# Mutating an antibody Fv against a DUF1289 domain-containing protein

The target is a DUF1289 domain-containing protein from a Rhodospirillaceae bacterium.

Target sequence: MTTSSEINGALRRVVSPCAGVCVLHTESKLCLGCYRTIAEISHWQNMSATEQHRVMAKIAVRRAEDRCE

Starting Fv, numbered sequentially along each chain: VH: QVQLVQSGGEVKKPGASVKVSCKASGYTFDESLISWVRQAPGQGLEWMGWIIPVLGTTKYAQKVQGRVSMTIDTHTSTANMELRSLRSDDTAVYYCAKSPDGDEDDDPDSKKWVWGQGTTVTVSS VL: DVVMTQSPLSLPVTLGQPASISCRSSQSLRFRRGDNYLSWFQQRPGQSPRRLIYKASNRDSGVPDRFSGSGSGTDFTLKISRVEAEDVGVYYCMQSLGSTYTFGGGTKVEIK

In silico complex, binder last:
Amino acid sequence: MTTSSEINGALRRVVSPCAGVCVLHTESKLCLGCYRTIAEISHWQNMSATEQHRVMAKIAVRRAEDRCE
Amino acid sequence: QVQLVQSGGEVKKPGASVKVSCKASGYTFDESLISWVRQAPGQGLEWMGWIIPVLGTTKYAQKVQGRVSMTIDTHTSTANMELRSLRSDDTAVYYCAKSPDGDEDDDPDSKKWVWGQGTTVTVSS
Amino acid sequence: DVVMTQSPLSLPVTLGQPASISCRSSQSLRFRRGDNYLSWFQQRPGQSPRRLIYKASNRDSGVPDRFSGSGSGTDFTLKISRVEAEDVGVYYCMQSLGSTYTFGGGTKVEIK
Repeated sequence: MTTSSEINGALRRVVSPCAGVCVLHTESKLCLGCYRTIAEISHWQNMSATEQHRVMAKIAVRRAEDRCE
Repeated sequence: QVQLVQSGGEVKKPGASVKVSCKASGYTFDESLISWVRQAPGQGLEWMGWIIPVLGTTKYAQKVQGRVSMTIDTHTSTANMELRSLRSDDTAVYYCAKSPDGDEDDDPDSKKWVWGQGTTVTVSS
Repeated sequence: DVVMTQSPLSLPVTLGQPASISCRSSQSLRFRRGDNYLSWFQQRPGQSPRRLIYKASNRDSGVPDRFSGSGSGTDFTLKISRVEAEDVGVYYCMQSLGSTYTFGGGTKVEIK
């Protein structure tokens, strides 16, 4: 998130990370397509830009953890 | 306290339908996964499916696919499971259950599996 | 489809003695972060199930330390170090690897 999200010194809202198909992992309660929790998906449209960016940072960590196995 | 309270037992004839209700309290109903699990007399636990209340998304076990519908009434925090075209081997205790929320949730009430008390459905001619 | 196989089906034990229950899966339950997505449940007579162990070896809060889980991949074990009368019931393993749950067939623990 290094380009369009910081134009003019203000945080822009994040384009939804949904990849179209949400496959729930029952134990982690994560969608394996977008790596959001159920709560994050449910609240996304009401989050501030700052909150959305915090979730995007969590998503990056979750993806990195899965690549390490 | 987190609690799931189910509707009362039922006796049905083959070919009929049954609907079991599961009323939730004490937690964030919309964001939790609700599963339905059944247990025939003297048999083991059999997962039937789950629903995500806030999304309405379901997943059904193959054995009951096509005969089961899981729905949510958000106004009453109630999950419903309907099983159609009943057969005698559908005789079982039917449980609803909330699984723990994922690793990212800090709420201690969300860290538990919580089961309803069970609903006995008897299918006999 | 993940198949879960438990043994033995019935396990009579003497009070104060150890008990050991086996669970095998048709495919590896190892996934995210190297965790094994296997849980153990206890169902006492006439009661709803309760979870004892998650991710193969972690005890839930309030579960006595005489219960322990071990194993990885496809082979898992639940041990009770000293069986007490309250441990009578049926024990189930359950996989949570992906988008579904599958229970094993159960192991009935009884006092002999």

All structures and binding outcomes here are computed predictions, and none has been checked by experiment.

## Step 1: VH G102Q with VL K55R, S96H and S99W

These four mutations made the Fv far less likely to bind, by the model, so the starting design remained the baseline. VL S96 had hydrogen-bonded to target T26 and E27, while VH G102, VL K55 and VL S99 only grazed the same target loop. The variant could not be placed reliably. Every replacement was larger, which suggests crowding, though no single one can be blamed.

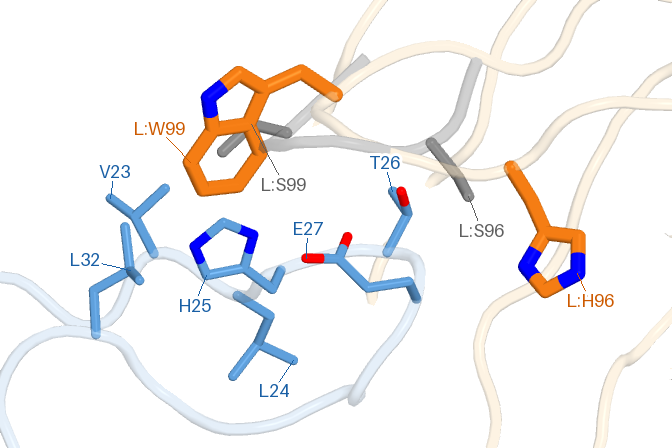
VL S99W and S96H near target V23 to E27, with old side chains gray, new ones orange and target residues blue. These views use one predicted model apiece and draw its polar contacts as dashes; a bond that most other predictions lack is treated as absent in the text.

## Step 2: VH I52L and L55A with VL L97P and S99T

This set was computed to be unfavorable and was dropped. VH I52 had rested against target L24 and I38, and VH L55 against target I41. The backbone of VL L97 had bonded to target H25, beside the lightly touching VL S99. No dependable pose emerged. Alanine offers less hydrophobic surface and proline restricts the backbone, so either could have contributed.

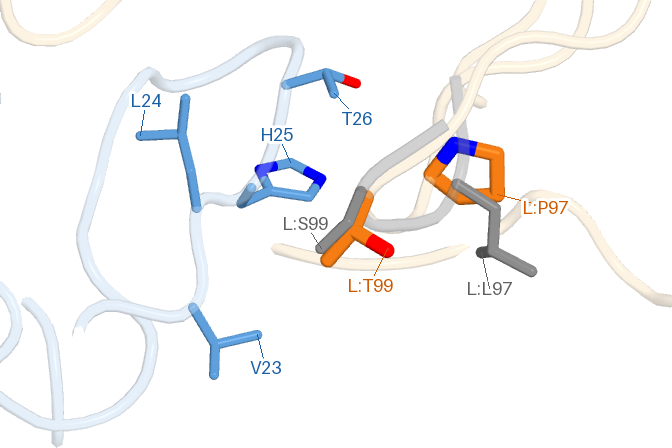
VL S99T and L97P beside target V23, L24, H25 and T26.

## Step 3: VH E31N, L33I, G102D and E104D

Together these were computed to be neutral, and the baseline stood. VH N31 gave up the hydrogen bond to target H43 but made a backbone bond to target K29. VH I33 added contact with target T26 and I38, while VH D102 stayed marginal. Shortening VH E104 removed its contact with target T37 and its salt bridge to target R62. Gains and losses may have cancelled.

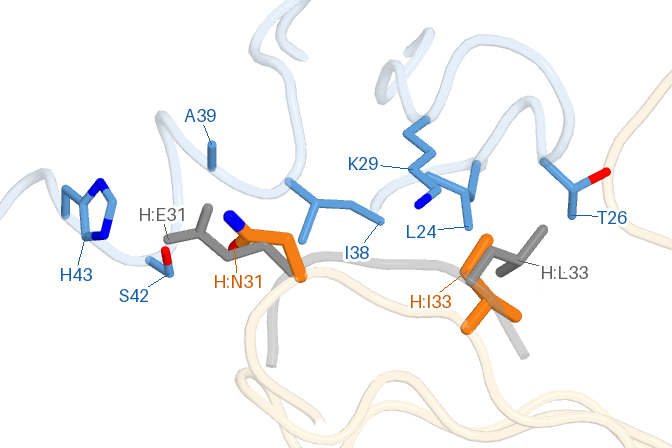
VH L33I and E31N with target L24, T26, K29, I38, A39 and H43.

## Step 4: VL D35Y

With this mutation the Fv was more likely to bind, by the model, and it became the new baseline. Neither side chain made lasting contact with the target. Elsewhere, VH L33 reached target T26, and VL S96 lost its backbone bond to that residue. These shifts do not explain the gain, which may have come indirectly through the shape or charge of CDR-L1.

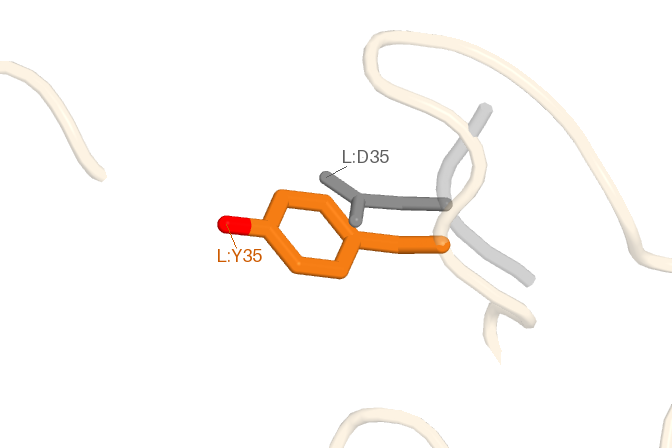
VL D35Y, with no target residue near enough to draw.

## Step 5: VL R32N, R33Q, L97I and Y101H

The combination was computed to be strongly unfavorable and was discarded. VL R32 and R33 had formed salt bridges with target D66 and E65, respectively. VL L97 had bonded to target H25 through its backbone, and VL Y101 had lain against target T26. The model found no convincing arrangement for the variant. Removing positive charges opposite an acidic patch is a plausible cause, but the other mutations may also have mattered.

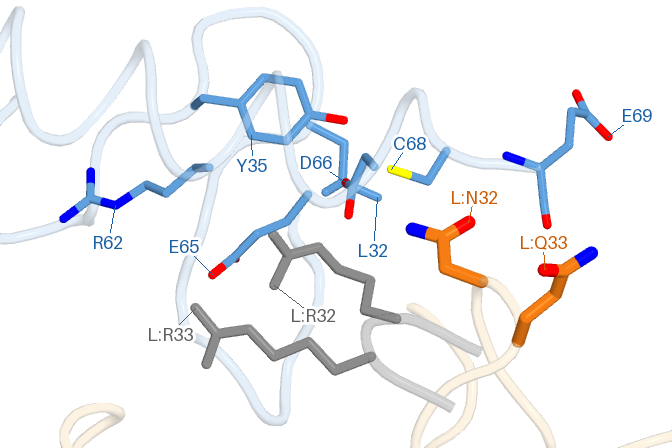
VL R32N and R33Q, laid onto the baseline pose, near target L32, Y35, E65 and D66.

## Step 6: VH E31Y

The Fv was about as likely to bind as before, by the model, so VH E31 was retained. Tyrosine kept the contact with target A39 and the hydrogen bond to target H43, and also reached target I38. VL R32 gained bonds to target L32 and Y35, while VH L33 and W50 lost touch with target T26. VH position 31 apparently did not need a negative charge.

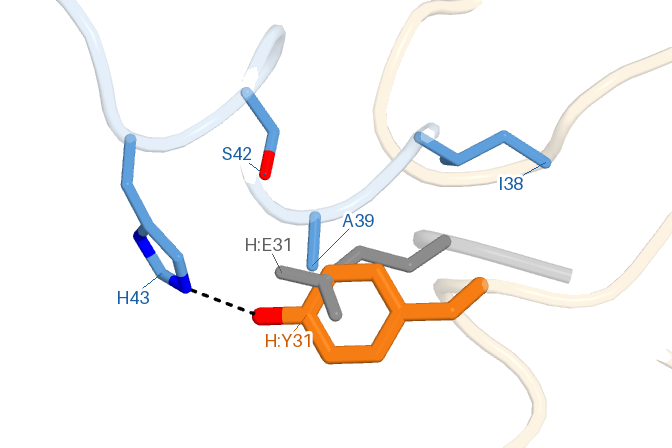
VH E31Y beside target I38, A39, S42 and H43.

## Step 7: VL S99D

This mutation was computed to make little difference and was not adopted here. The serine in CDR-L3 had hydrogen-bonded to the backbone of target L24, whereas aspartate leaned against target V23 and L24. The serine's bond therefore seemed dispensable.

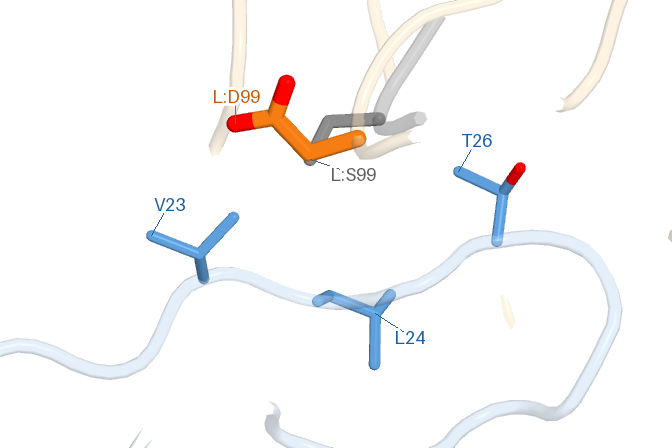
VL S99D next to target V23, L24 and T26.

## Step 8: VH T28S, D30R and G102Y with VL S99D

By the model, this variant was more likely to bind, and all four mutations entered the baseline. VH positions 28 and 30 had no persistent target contact before or after, and VL D99 touched target V23. The clearest change was in CDR-H3, where VH G102 had only skimmed target E27, S28 and K29. Tyrosine settled against target L30, T37 and R62, a surface suited to a ring that can cover both aliphatic groups and an arginine.

VL R32 also gained hydrogen bonds to target Y35 and the backbone of target L32, while VH L33 and W50 drew away from target L24. This step alone could not apportion the credit.

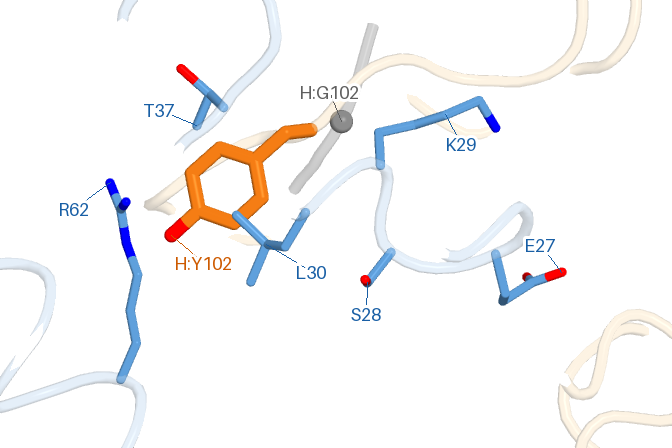
VH G102Y with target E27 to L30, T37 and R62.

## Step 9: VL G34M

Methionine here was computed to be highly unfavorable, and glycine stayed. VL G34 had only brushed target E69, yet the variant had no trustworthy pose. So faint a contact does not explain the loss. CDR-L1 may need glycine's backbone freedom, or may lack room for a side chain.

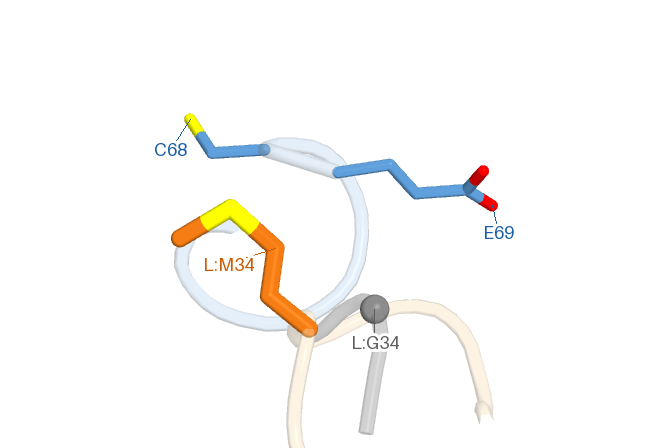
VL G34M near target C68 and E69.

## Step 10: VL R32K

The lysine variant was much less likely to bind, by the model, and was set aside. VL R32 had combined a salt bridge to target D66 with packing and hydrogen bonds at target L32 and Y35. Lysine hardly engaged any of them, and VL F31 lost its contact with target H25. Charge alone was evidently insufficient, probably because arginine's flat guanidinium group can donate hydrogen bonds in several directions at once.

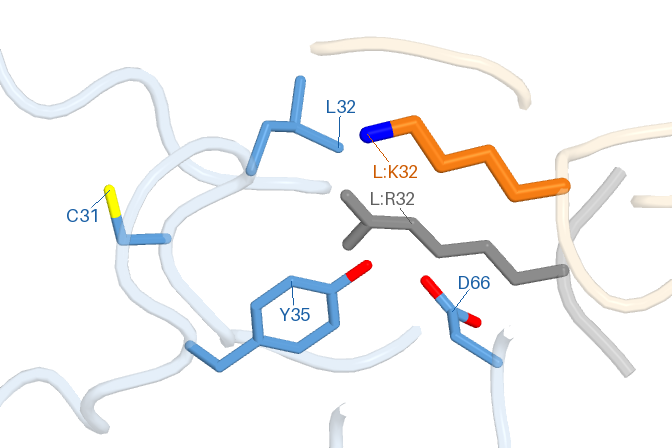
VL R32K with target C31, L32, Y35 and D66.

## Step 11: VL Y101R

This exchange was computed to be very unfavorable, leaving the baseline unchanged. VL Y101 had pressed against target T26 and hydrogen-bonded to its backbone. With arginine, the complex could not be modelled with confidence. A flexible, charged chain presumably could not replace a rigid ring holding a hydroxyl in position.

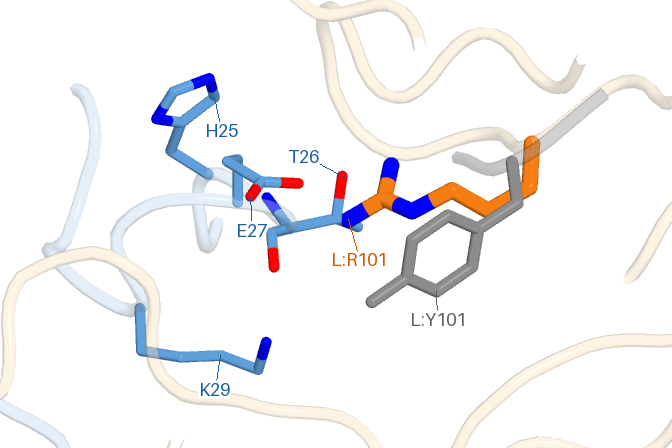
VL Y101R, laid onto the baseline pose, beside target H25, T26, E27 and K29.

## Step 12: VH Y102D with VL F31H, Y35K and Y101D

These mutations left the Fv far less likely to bind, by the model, and none was kept. VH Y102 had covered target L30, T37 and R62, VL F31 had met target H25 and L32, and VL Y101 had held target T26. VL Y35 had no stable contact. No reliable pose remained, perhaps because so much aromatic packing surface was replaced by polar or charged groups at once.

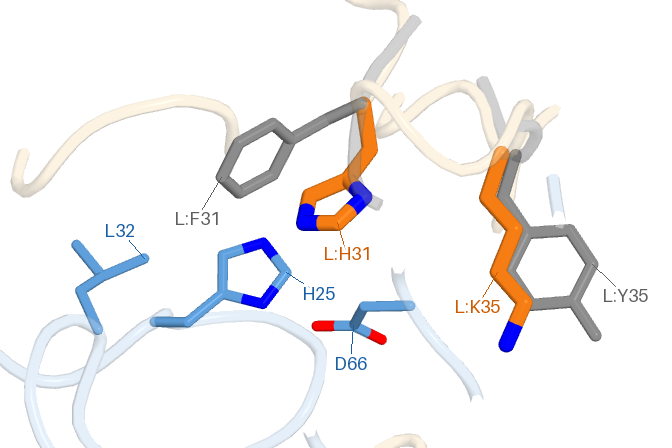
VL F31H and Y35K, laid onto the baseline pose, near target H25, L32 and D66.

## Step 13: VL F31W

Tryptophan was computed to be strongly unfavorable, so VL F31 remained. Both rings lay against target H25 and L32, and the contacts thus offer no explanation. The larger indole may have fitted less well between them.

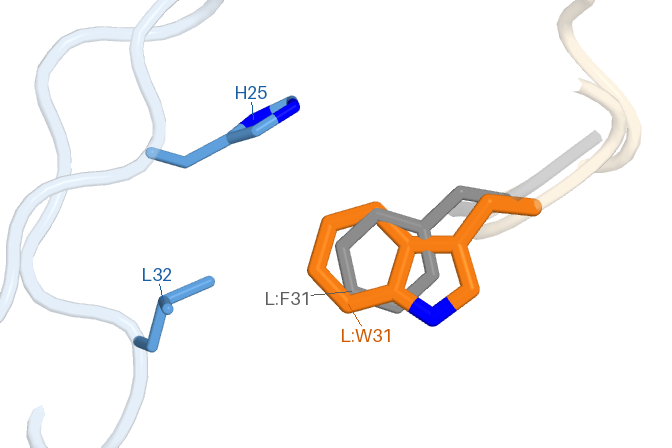
VL F31W with target H25 and L32.

## Step 14: VH Y102W with VL R30L, S39D and K55L

The model rated this variant much less likely to bind, and it was not carried forward. VH Y102 had sat against target L30, T37 and R62. VL R30 had been at the fringe of target E69, and VL S39 and K55 at the fringe of target E27. The variant's position on the target was uncertain. The VL mutations all made the charge more negative near target glutamates, which may have hurt, but their effect cannot be separated from the tryptophan's.

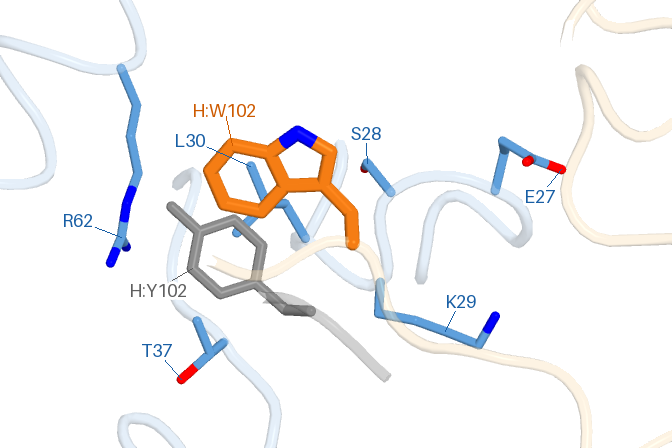
VH Y102W, laid onto the baseline pose, near target L30, T37 and R62.

## Step 15: VH L33I, I52P and S99P with VL Y101F

This group was computed to be highly unfavorable and was abandoned. VH L33 and I52 had touched target K29 and I38, respectively, and VH S99 had hydrogen-bonded to target K29. VL Y101 had bonded to the backbone of target T26. No credible pose was obtained. VH L33I had been tolerated within step 3, so the prolines and the lost hydroxyl groups are likelier suspects.

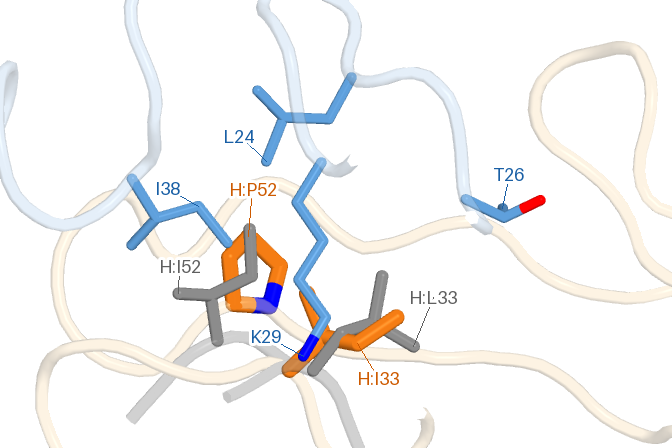
VH L33I and I52P with target L24, T26, K29 and I38.

## Step 16: VL S96D

Aspartate made the Fv far less likely to bind, by the model, and serine was retained. VL S96 had nestled against target E27 and hydrogen-bonded to it, while its backbone bonded to target H25. The variant lacked a well-defined pose. Replacing a small hydrogen-bond donor with a carboxylate probably set two negative charges against each other.

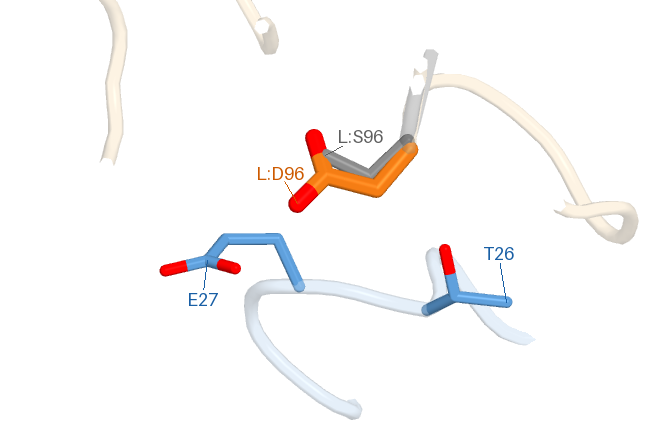
VL S96D beside target T26 and E27.

## Step 17: VL D60L

This CDR-L2 mutation was computed to be favorable and joined the baseline. Neither residue touched the target consistently. VL Y101 gained a hydrogen bond to target K29, and VH E104 lost its salt bridge to target R62. The contacts give no clear reason for the gain. As in step 4, an aspartate was removed, which might help against a site rich in acidic residues.

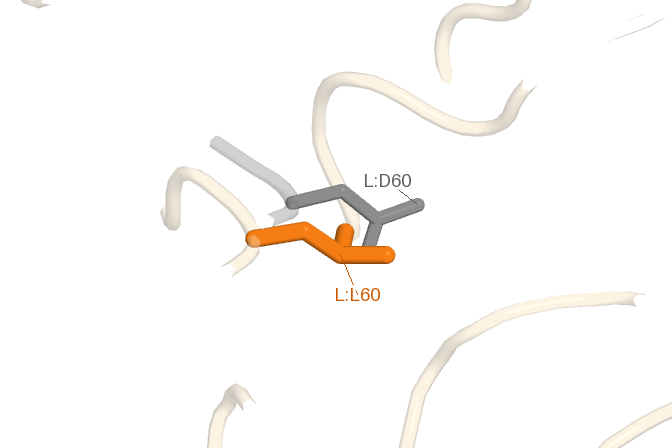
VL D60L, with no target residue close enough to show.

## Step 18: VH Y102G

Restoring glycine made the Fv less likely to bind, by the model, so tyrosine stayed. The packing against target L30, T37 and R62 gave way to glancing contact with target E27, S28 and K29. VH E104 regained its salt bridge and VH I52 reached target L24, but these did not make up the loss. This reversal isolated the tyrosine and supported a role for it in the gain at step 8.

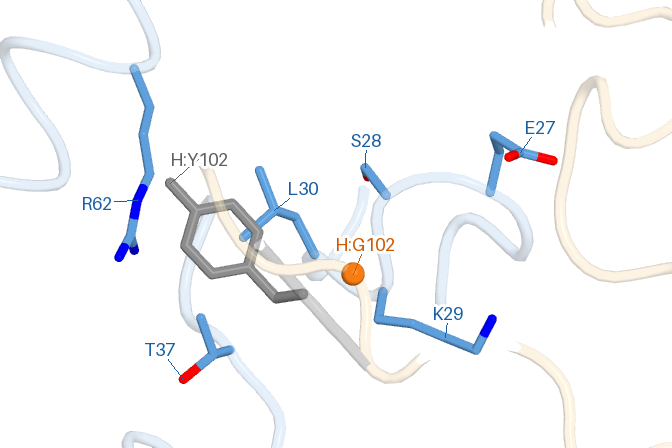
VH Y102G with target E27 to L30, T37 and R62.

## The final design

The best design was the baseline from step 17, carrying VH T28S, D30R and G102Y with VL D35Y, D60L and S99D. By the model, it was far more likely to bind than the starting Fv, and its interface was predicted with confidence.

Final sequence: VH: QVQLVQSGGEVKKPGASVKVSCKASGYSFRESLISWVRQAPGQGLEWMGWIIPVLGTTKYAQKVQGRVSMTIDTHTSTANMELRSLRSDDTAVYYCAKSPDYDEDDDPDSKKWVWGQGTTVTVSS VL: DVVMTQSPLSLPVTLGQPASISCRSSQSLRFRRGYNYLSWFQQRPGQSPRRLIYKASNRLSGVPDRFSGSGSGTDFTLKISRVEAEDVGVYYCMQSLGDTYTFGGGTKVEIK

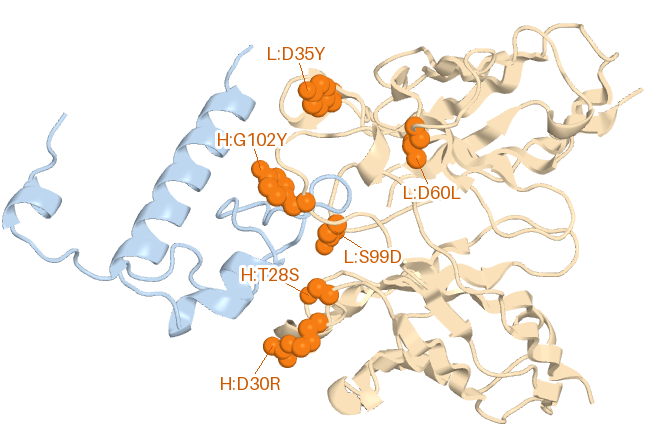
The whole final complex, with the target pale blue, the binder pale orange and side chains that differ from the start as orange spheres.

## What the predictions favor against this target

At the target loop from H25 to K29, the predictions favored precise hydrogen bonding: a small hydroxyl at VL S96, backbone bonds from CDR-L3, and tyrosine at VL 101. At the acidic patch of target E65, D66 and E69, they favored the arginines at VL 30, 32 and 33, although only VL R32 was tested alone.

The favored packing came from phenylalanine at VL 31, against target H25 and L32, and tyrosine at VH 102, against target L30, T37 and R62. Aliphatic VH I52, V54 and L55 covered the target helix from I38 to S42, with their individual importance unresolved. VH 31 and VL 99 accepted some change, and replacing the noncontacting aspartates at VL 35 and 60 with tyrosine and leucine was predicted to help.

The predictions argued against an acid at VL 96, arginine at VL 101 and methionine in place of VL G34. They also disfavored the seemingly conservative VL R32K and F31W, which suggests that this target needs the right side-chain shape as well as the right charge or aromatic character.